A lysine at the end of a helix is the landmark of this site, offering both a positive charge and a long hydrocarbon stem to pack against. It belongs to the target, an alkylhydroperoxidase AhpD family core domain-containing protein from the Bacteroidota/Chlorobiota group.

Target sequence: MTERISYQDVVPELIKGLNNIEQQLKKTGLDLKLLELVKYRVSQINGCAYCLDMHHKELLEMGEEELRMHSLPAWRECLFYTDKERAVLAFAEAVTKADSEGVDDQVFESLTKFYSKSEIAALTVGITQINTWNRINKVFGTTPGNYIVGQQG

The starting design is a helical minibinder of 94 residues: GLTGADREFLRQLREIRPKVDVVRGKVEDAARTNAPAPDLHALNKQLNALFYQVRAVRKGMSDNSLDAVGRLLDRVYDEIFPLQDDIMFMLIAQ

Predicted structure:
Amino acid sequence: MTERISYQDVVPELIKGLNNIEQQLKKTGLDLKLLELVKYRVSQINGCAYCLDMHHKELLEMGEEELRMHSLPAWRECLFYTDKERAVLAFAEAVTKADSEGVDDQVFESLTKFYSKSEIAALTVGITQINTWNRINKVFGTTPGNYIVGQQG
Amino acid sequence: GLTGADREFLRQLREIRPKVDVVRGKVEDAARTNAPAPDLHALNKQLNALFYQVRAVRKGMSDNSLDAVGRLLDRVYDEIFPLQDDIMFMLIAQ
């Protein structure tokens, strides 16, 4: 698909606002590799090719295992995710697919076993942020395949 | 008084800040010369490495660490992030 909108077409303050949320998430105590794994899973659900390119490469740079990345669509059947990771993946899917009924109490309660309210709020924002970026890139038609991890420069 | 742990955290942050300053100069030079994307990605990689060093200091801290150490740590983040913003906008302009 040909790109519809370039990031050059966007009022810079809008991009800066979205990026500031990313920066504030990085200041939290959240496990950034786990957050990256969530971003990859959400990008699979939403079918965002540019985001899949980005988050796959970022996970590899962070030392994530290929099998764990490959198996994410079937994580419920896999024994190589911790209970904490499974709770976060379930939450990420629920937030991504939420309708007017919202997120089930059981899904939320499972997180409280591992995370404070502040941490769950940060996870929620991280999940909504990746959904936002997925939607932006799908509307823009951002070209996949050429993402460069900063450490490869 | 500072504890020994607080002194060590401050020493680590003090070592990181000059490195951020060196990269800041390189980002400024990159802006002046319209550096190509590979050079911008390399600078962002250097900033990411410094970011992770600051994060490692934060991970070693406890609730008992002095507020002043925490404030200096946040300041170092706030010195790194605007440089990454500058790189992002330079990449977008390409």
């Amino acid at each position: 698909m040909t790109e519809r909108i370039s990031y050059q077409d966007v009022v810079p303050e809008l991009i800066k606002g979205l990026n500031n949320i990313e920066q504030q998430l990085k200041k939290t105590g959240l496990d950034l590799k786990l957050l990256e794994l969530v971003k990859y899973r959400v990008s699979q659900i939403n079918g965002c090719a540019y985001c899949l390119d980005m988050h796959h490469k970022e996970l590899l740079e962070m030392g994530e295992e290929e099998l764990r990345m490959h198996s994410l669509p079937a994580w419920r059947e896999c024994l190589f995710y911790t209970d904490k990771e499974r709770a976060v993946l379930a939450f990420a899917e629920a937030v991504t697919k939420a309708d007017s009924e919202g997120v089930d109490d059981q899904v939320f309660e499972s997180l409280t076993k591992f995370y404070s309210k502040s941490e769950i709020a940060a996870l929620t924002v991280g999940i909504t942020q990746i959904n936002t970026w997925n939607r932006i890139n799908k509307v823009f038609g951002t070209t996949p395949g050429n993402y460069i991890v900063g450490q490869q420069g | 008084g500072l504890t020994g742990a607080d002194r060590e955290f401050l020493r680590q942050l003090r070592e990181i800040r000059p490195k951020v300053d060196v990269v800041r100069g390189k980002v400024e030079d990159a802006a002046r010369t319209n550096a190509p994307a590979p050079d911008l990605h390399a600078l962002n990689k250097q900033l990411n490495a410094l970011f992770y060093q600051v994060r490692a200091v934060r991970k070693g801290m406890s609730d008992n660490s002095l507020d002043a150490v925490g404030r200096l740590l946040d300041r170092v983040y706030d010195e790194i992030f605007p440089l990454q913003d500058d790189i992002m906008f330079m990449l977008i302009a390409q």

All structures and binding changes here are computed, and none is confirmed by experiment.

The landmark is target Lys27, which meets Tyr77, Asp78 and Phe81 on the binder's third helix. That helix continues past target Gln23, Asn19 and Ile15 to Tyr7 and Gln8, while the second helix faces the target's Leu32 and the loop before it. Each design is compared with the reference, the best sequence so far, which at first is the starting design.

What does K59A, in the binder's second helix, do?

Prediction: The design ranks about the same as the reference. Neither lysine nor alanine keeps a lasting contact with the target, so the charge appears dispensable. The mutation is not kept.

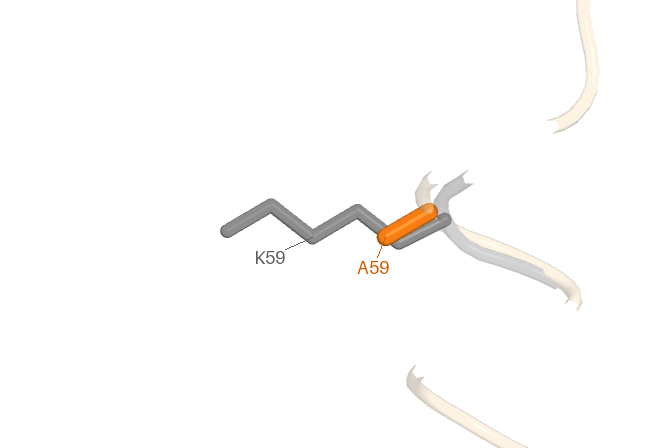
K59A is shown with the old side chain gray and the new one orange; target residues, blue in close-ups, are too distant to appear here. Each close-up shows one of several predicted models, with close polar atoms joined by dashes; only those that persist from model to model count as bonds in the text.

How does R55I, in the same helix, fare?

Prediction: It ranks worse and is dropped. Binder Arg55 hydrogen-bonds to the backbone of target Lys26, Thr28 and Leu30 and rests against Leu32, whereas isoleucine only grazes Lys26. Backbone carbonyls at the end of a helix are often free to accept hydrogen bonds, and a short hydrocarbon has none to donate, which probably contributes to the loss.

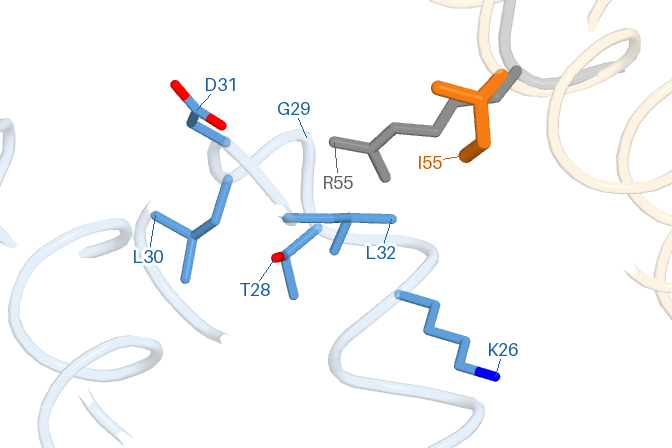
R55I is shown beside the target stretch from Lys26 to Leu32.

What happens with D85N, in the third helix?

Prediction: The modelled interaction gets weaker, so Asp85 stays. Both side chains hydrogen-bond to target Asn19 and Gln23, and the contacts alone do not explain the difference. A charged carboxylate may accept those bonds more strongly than a neutral amide.

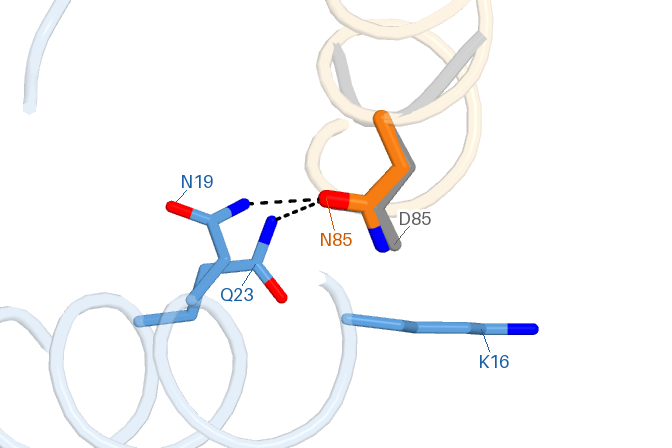
D85N is shown with target Lys16, Asn19 and Gln23.

What if I92Y and A93T are made together, at the end of the third helix?

Prediction: The design comes out far behind, and neither mutation is kept. In the reference, binder Ile92 nestles against target Tyr7, Gln8 and Ile15, and the backbones of Ile92 and Ala93 hydrogen-bond to Gln8. The new binder cannot be placed reliably on the target. Crowding is plausible, but neither mutation can be singled out.

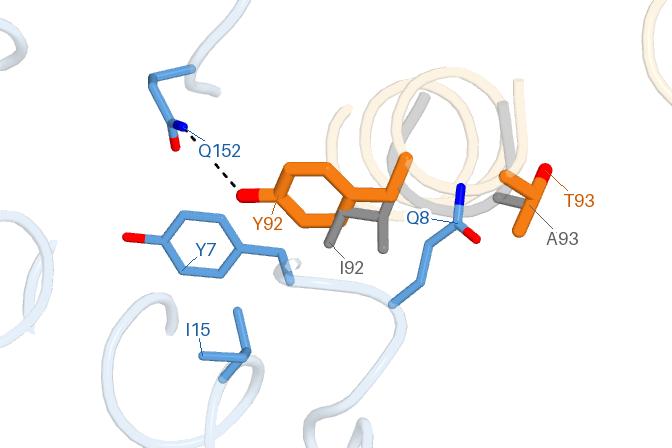
I92Y and A93T are shown with target Tyr7, Gln8, Ile15 and Gln152.

How about G4P in the first helix, paired with S62D in a binder loop?

Prediction: The pair is predicted to be harmless, with no clear gain. Neither position engages the target steadily before or after, which fits the unchanged ranking. The reference stands.

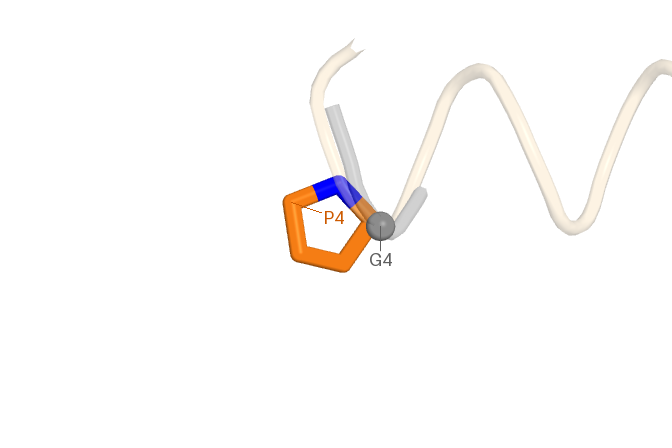
G4P is shown with no target residue near enough to draw.

What follows from K45M in the second helix and D78Y in the third?

Prediction: Together they are expected to reduce affinity greatly, and both are discarded. Binder Lys45 has no regular partner on the target, but Asp78 forms a salt bridge with target Lys27 that neutral tyrosine cannot make. That loss is the likelier cause, although the mutations are not separated and the new complex is too uncertain to interpret.

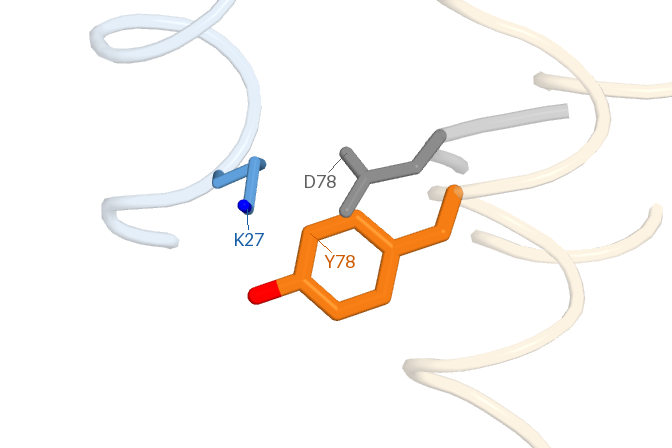
D78Y is shown next to target Lys27.

Where does the binder rank with I92Y and A93Y closing its third helix?

Prediction: It ranks far worse and is set aside. Binder Tyr92 keeps the contact with target Tyr7 and the backbone bond to Gln8, and adds a hydrogen bond to Gln152, but gives up the packing against Gln8 and Ile15. Binder Tyr93 bonds to the backbone of target Tyr7 and Val10 and leans on Gln8 and Pro12. Further back, binder Asp85 and Met88 lose target Asn19, and binder Phe89 loses Ile15. The rings may be making their new contacts at the cost of unseating the helix.

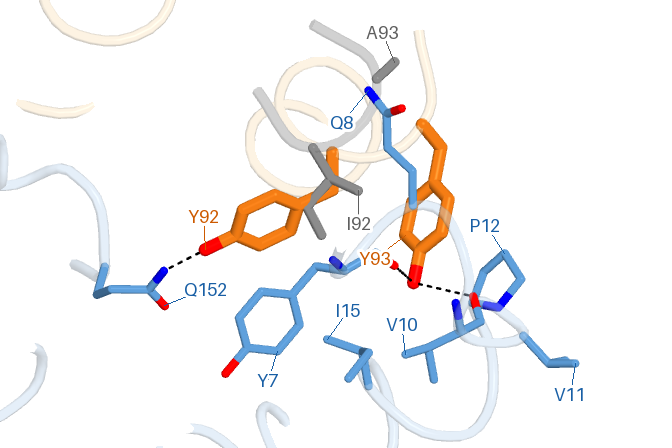
I92Y and A93Y are shown among target residues including Tyr7, Gln8, Val10, Pro12, Ile15 and Gln152.

What is the effect of D78W in the third helix, with Q94N at the binder's C-terminus?

Prediction: The pair is predicted to be very harmful and is not retained. Tryptophan cannot form the salt bridge to target Lys27, while the original binder Gln94 only brushes target Gln8. No dependable arrangement of the complex emerges, so suspicion again falls on replacing Asp78 with a large ring, without proof.

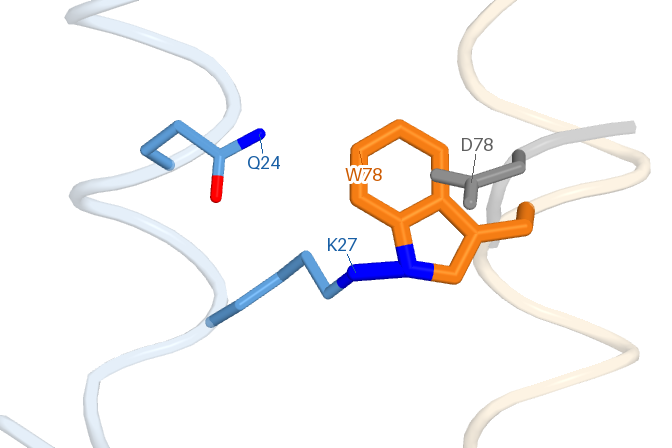
D78W is shown with target Gln24 and Lys27.

How does Y77F, which removes a hydroxyl from the third helix, compare?

Prediction: It comes out about level, and Tyr77 stays. Phenylalanine lies against target Lys27 as tyrosine does, suggesting that the ring suffices. Binder Asn48 gains a hydrogen bond to the backbone of target Gly150, with no evident benefit.

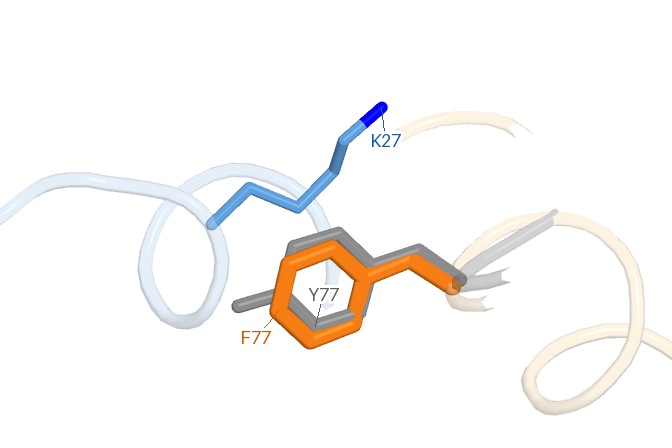
Y77F is shown beside target Lys27.

What about A42I in the second helix, together with Q94M at the chain's end?

Prediction: The modelled interaction is essentially unchanged, and neither mutation is carried forward. Binder position 42 has no persistent target contact in either form, and Met94 skims target Gln8 just as glutamine does. The added hydrophobic surface seems to find little to cover.

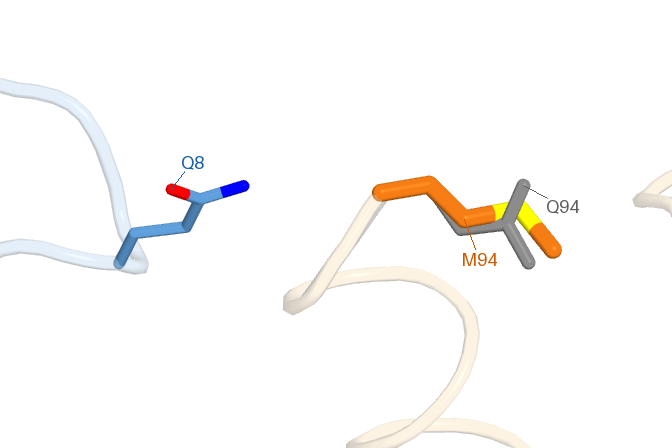
Q94M is shown with target Gln8.

What does I92H do on its own, near the end of the third helix?

Prediction: It is expected to reduce affinity sharply, so Ile92 remains. Histidine still touches target Tyr7 but loses Gln8 and Ile15. Binder Ala93 trades its backbone bond to Gln8 for simple packing, binder Met88 leaves target Asn19, and a new contact between binder Asn48 and target Gln151 does not compensate. Taken with the tyrosine designs, this suggests that the spot suits a branched aliphatic side chain better than a polar ring.

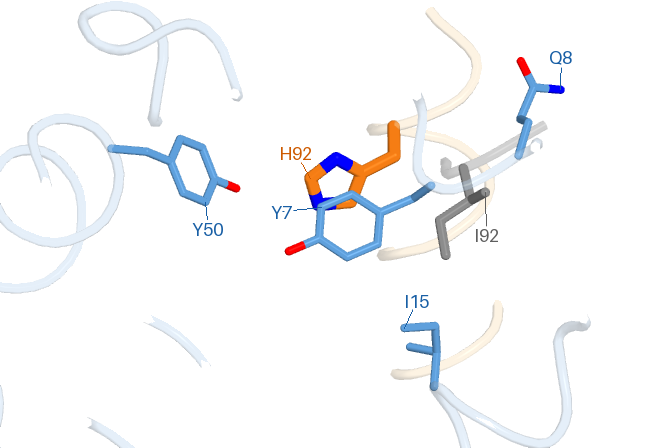
I92H is shown with target Tyr7, Gln8, Ile15 and Tyr50.

How does R55K, exchanging one positive residue for another in the second helix, turn out?

Prediction: It comes out behind, and Arg55 is retained. Lysine reaches the same backbone of target Lys26, Thr28 and Leu30 and also lies against Leu32, so the contacts give no explanation. Arginine's flat guanidinium group may donate hydrogen bonds with better geometry.

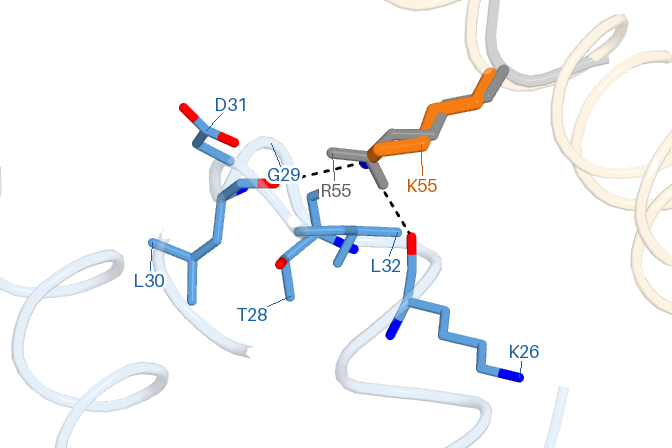
R55K is shown with target Lys26 and Thr28 through Leu32.

What comes of D67Q, early in the third helix?

Prediction: The design ranks better and becomes the reference. Neither residue at binder position 67 holds a contact with the target, but binder Asp74 now forms a salt bridge with target Lys27. The benefit is presumably indirect, perhaps through a change in charge balance or in how the helix sits.

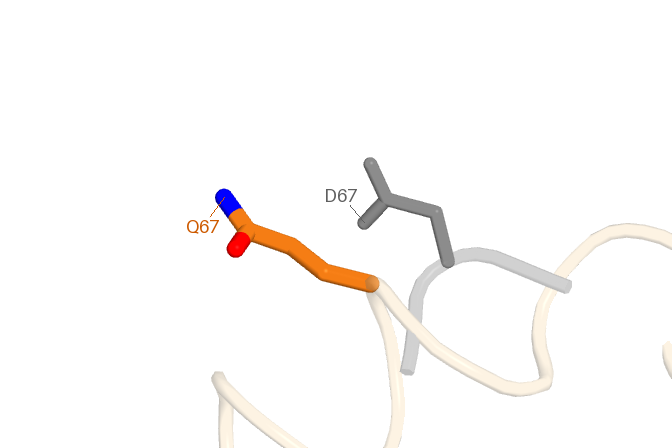
D67Q is shown with the old binder overlaid on the new pose and no target residue close enough to draw.

With Gln67 in place, what do R24K in the first helix and D85N in the third do?

Prediction: The modelled interaction gets weaker, and both are dropped. Binder position 24 stays out of steady contact, and Asn85 still bonds to target Asn19 and Gln23. Binder Phe81 gains a backbone hydrogen bond to Gln23 but slips off target Lys26. Since D85N also ranks worse alone, it is the probable cause.

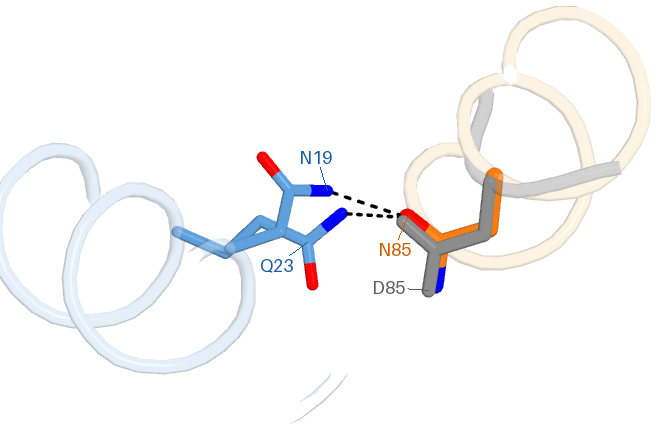
D85N is shown with target Asn19 and Gln23.

How do N48R in the second helix and N64S at the start of the third perform?

Prediction: The pair is expected to enhance affinity, and both join the reference. Binder Asn48 makes only glancing contact with target Gly150 and Gly153, whereas the longer arginine forms a salt bridge with target Glu58 and hydrogen-bonds to the backbone of Gly153. Binder Met88 and Leu91 also settle against target Gln152 and Gln151, respectively. Binder position 64 has no stable contact either way, so N48R is the likelier contributor, though it is not tested alone.

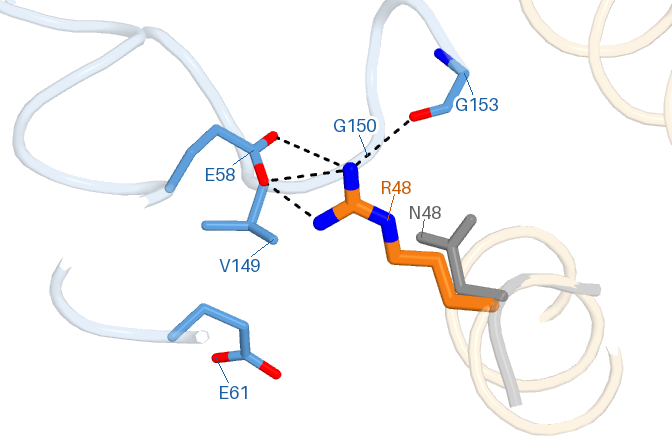
N48R is shown with target Glu58, Glu61, Val149, Gly150 and Gly153.

The best design overall carries N48R, N64S and D67Q. It ranks far better than the start, and its interface is predicted with confidence.

Final sequence: GLTGADREFLRQLREIRPKVDVVRGKVEDAARTNAPAPDLHALNKQLRALFYQVRAVRKGMSDSSLQAVGRLLDRVYDEIFPLQDDIMFMLIAQ

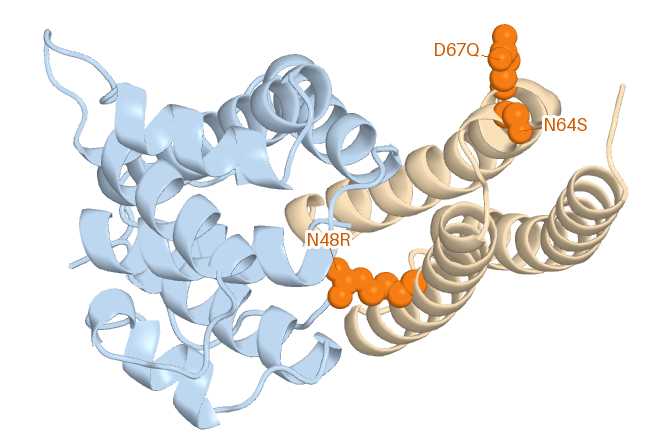
The whole final complex is shown with the target pale blue, the binder pale orange and the side chains that differ from the start as orange spheres.

For this target, the predictions favor a binder that surrounds target Lys27 with acids at positions 74 and 78 and aromatic rings at 77 and 81, with either tyrosine or phenylalanine serving at 77. They favor arginine at binder position 55, facing the target backbone from Lys26 to Leu30, and aspartate at 85, facing target Asn19 and Gln23. Further along, the hydrophobic binder residues Met88 and Phe89 cover target Ile15, and the branched Ile92 fits against target Tyr7 and Gln8. They also favor neutral Gln67 away from the interface and, in company with Ser64, an arginine at binder position 48 that reaches target Glu58 and the target's tail.

The predictions argue against tyrosine or histidine at binder position 92 and, less certainly, against large aromatics in place of Asp78. Isoleucine at 55 is best avoided, as are the seemingly conservative lysine at 55 and asparagine at 85, which keep the same partners yet weaken predicted binding.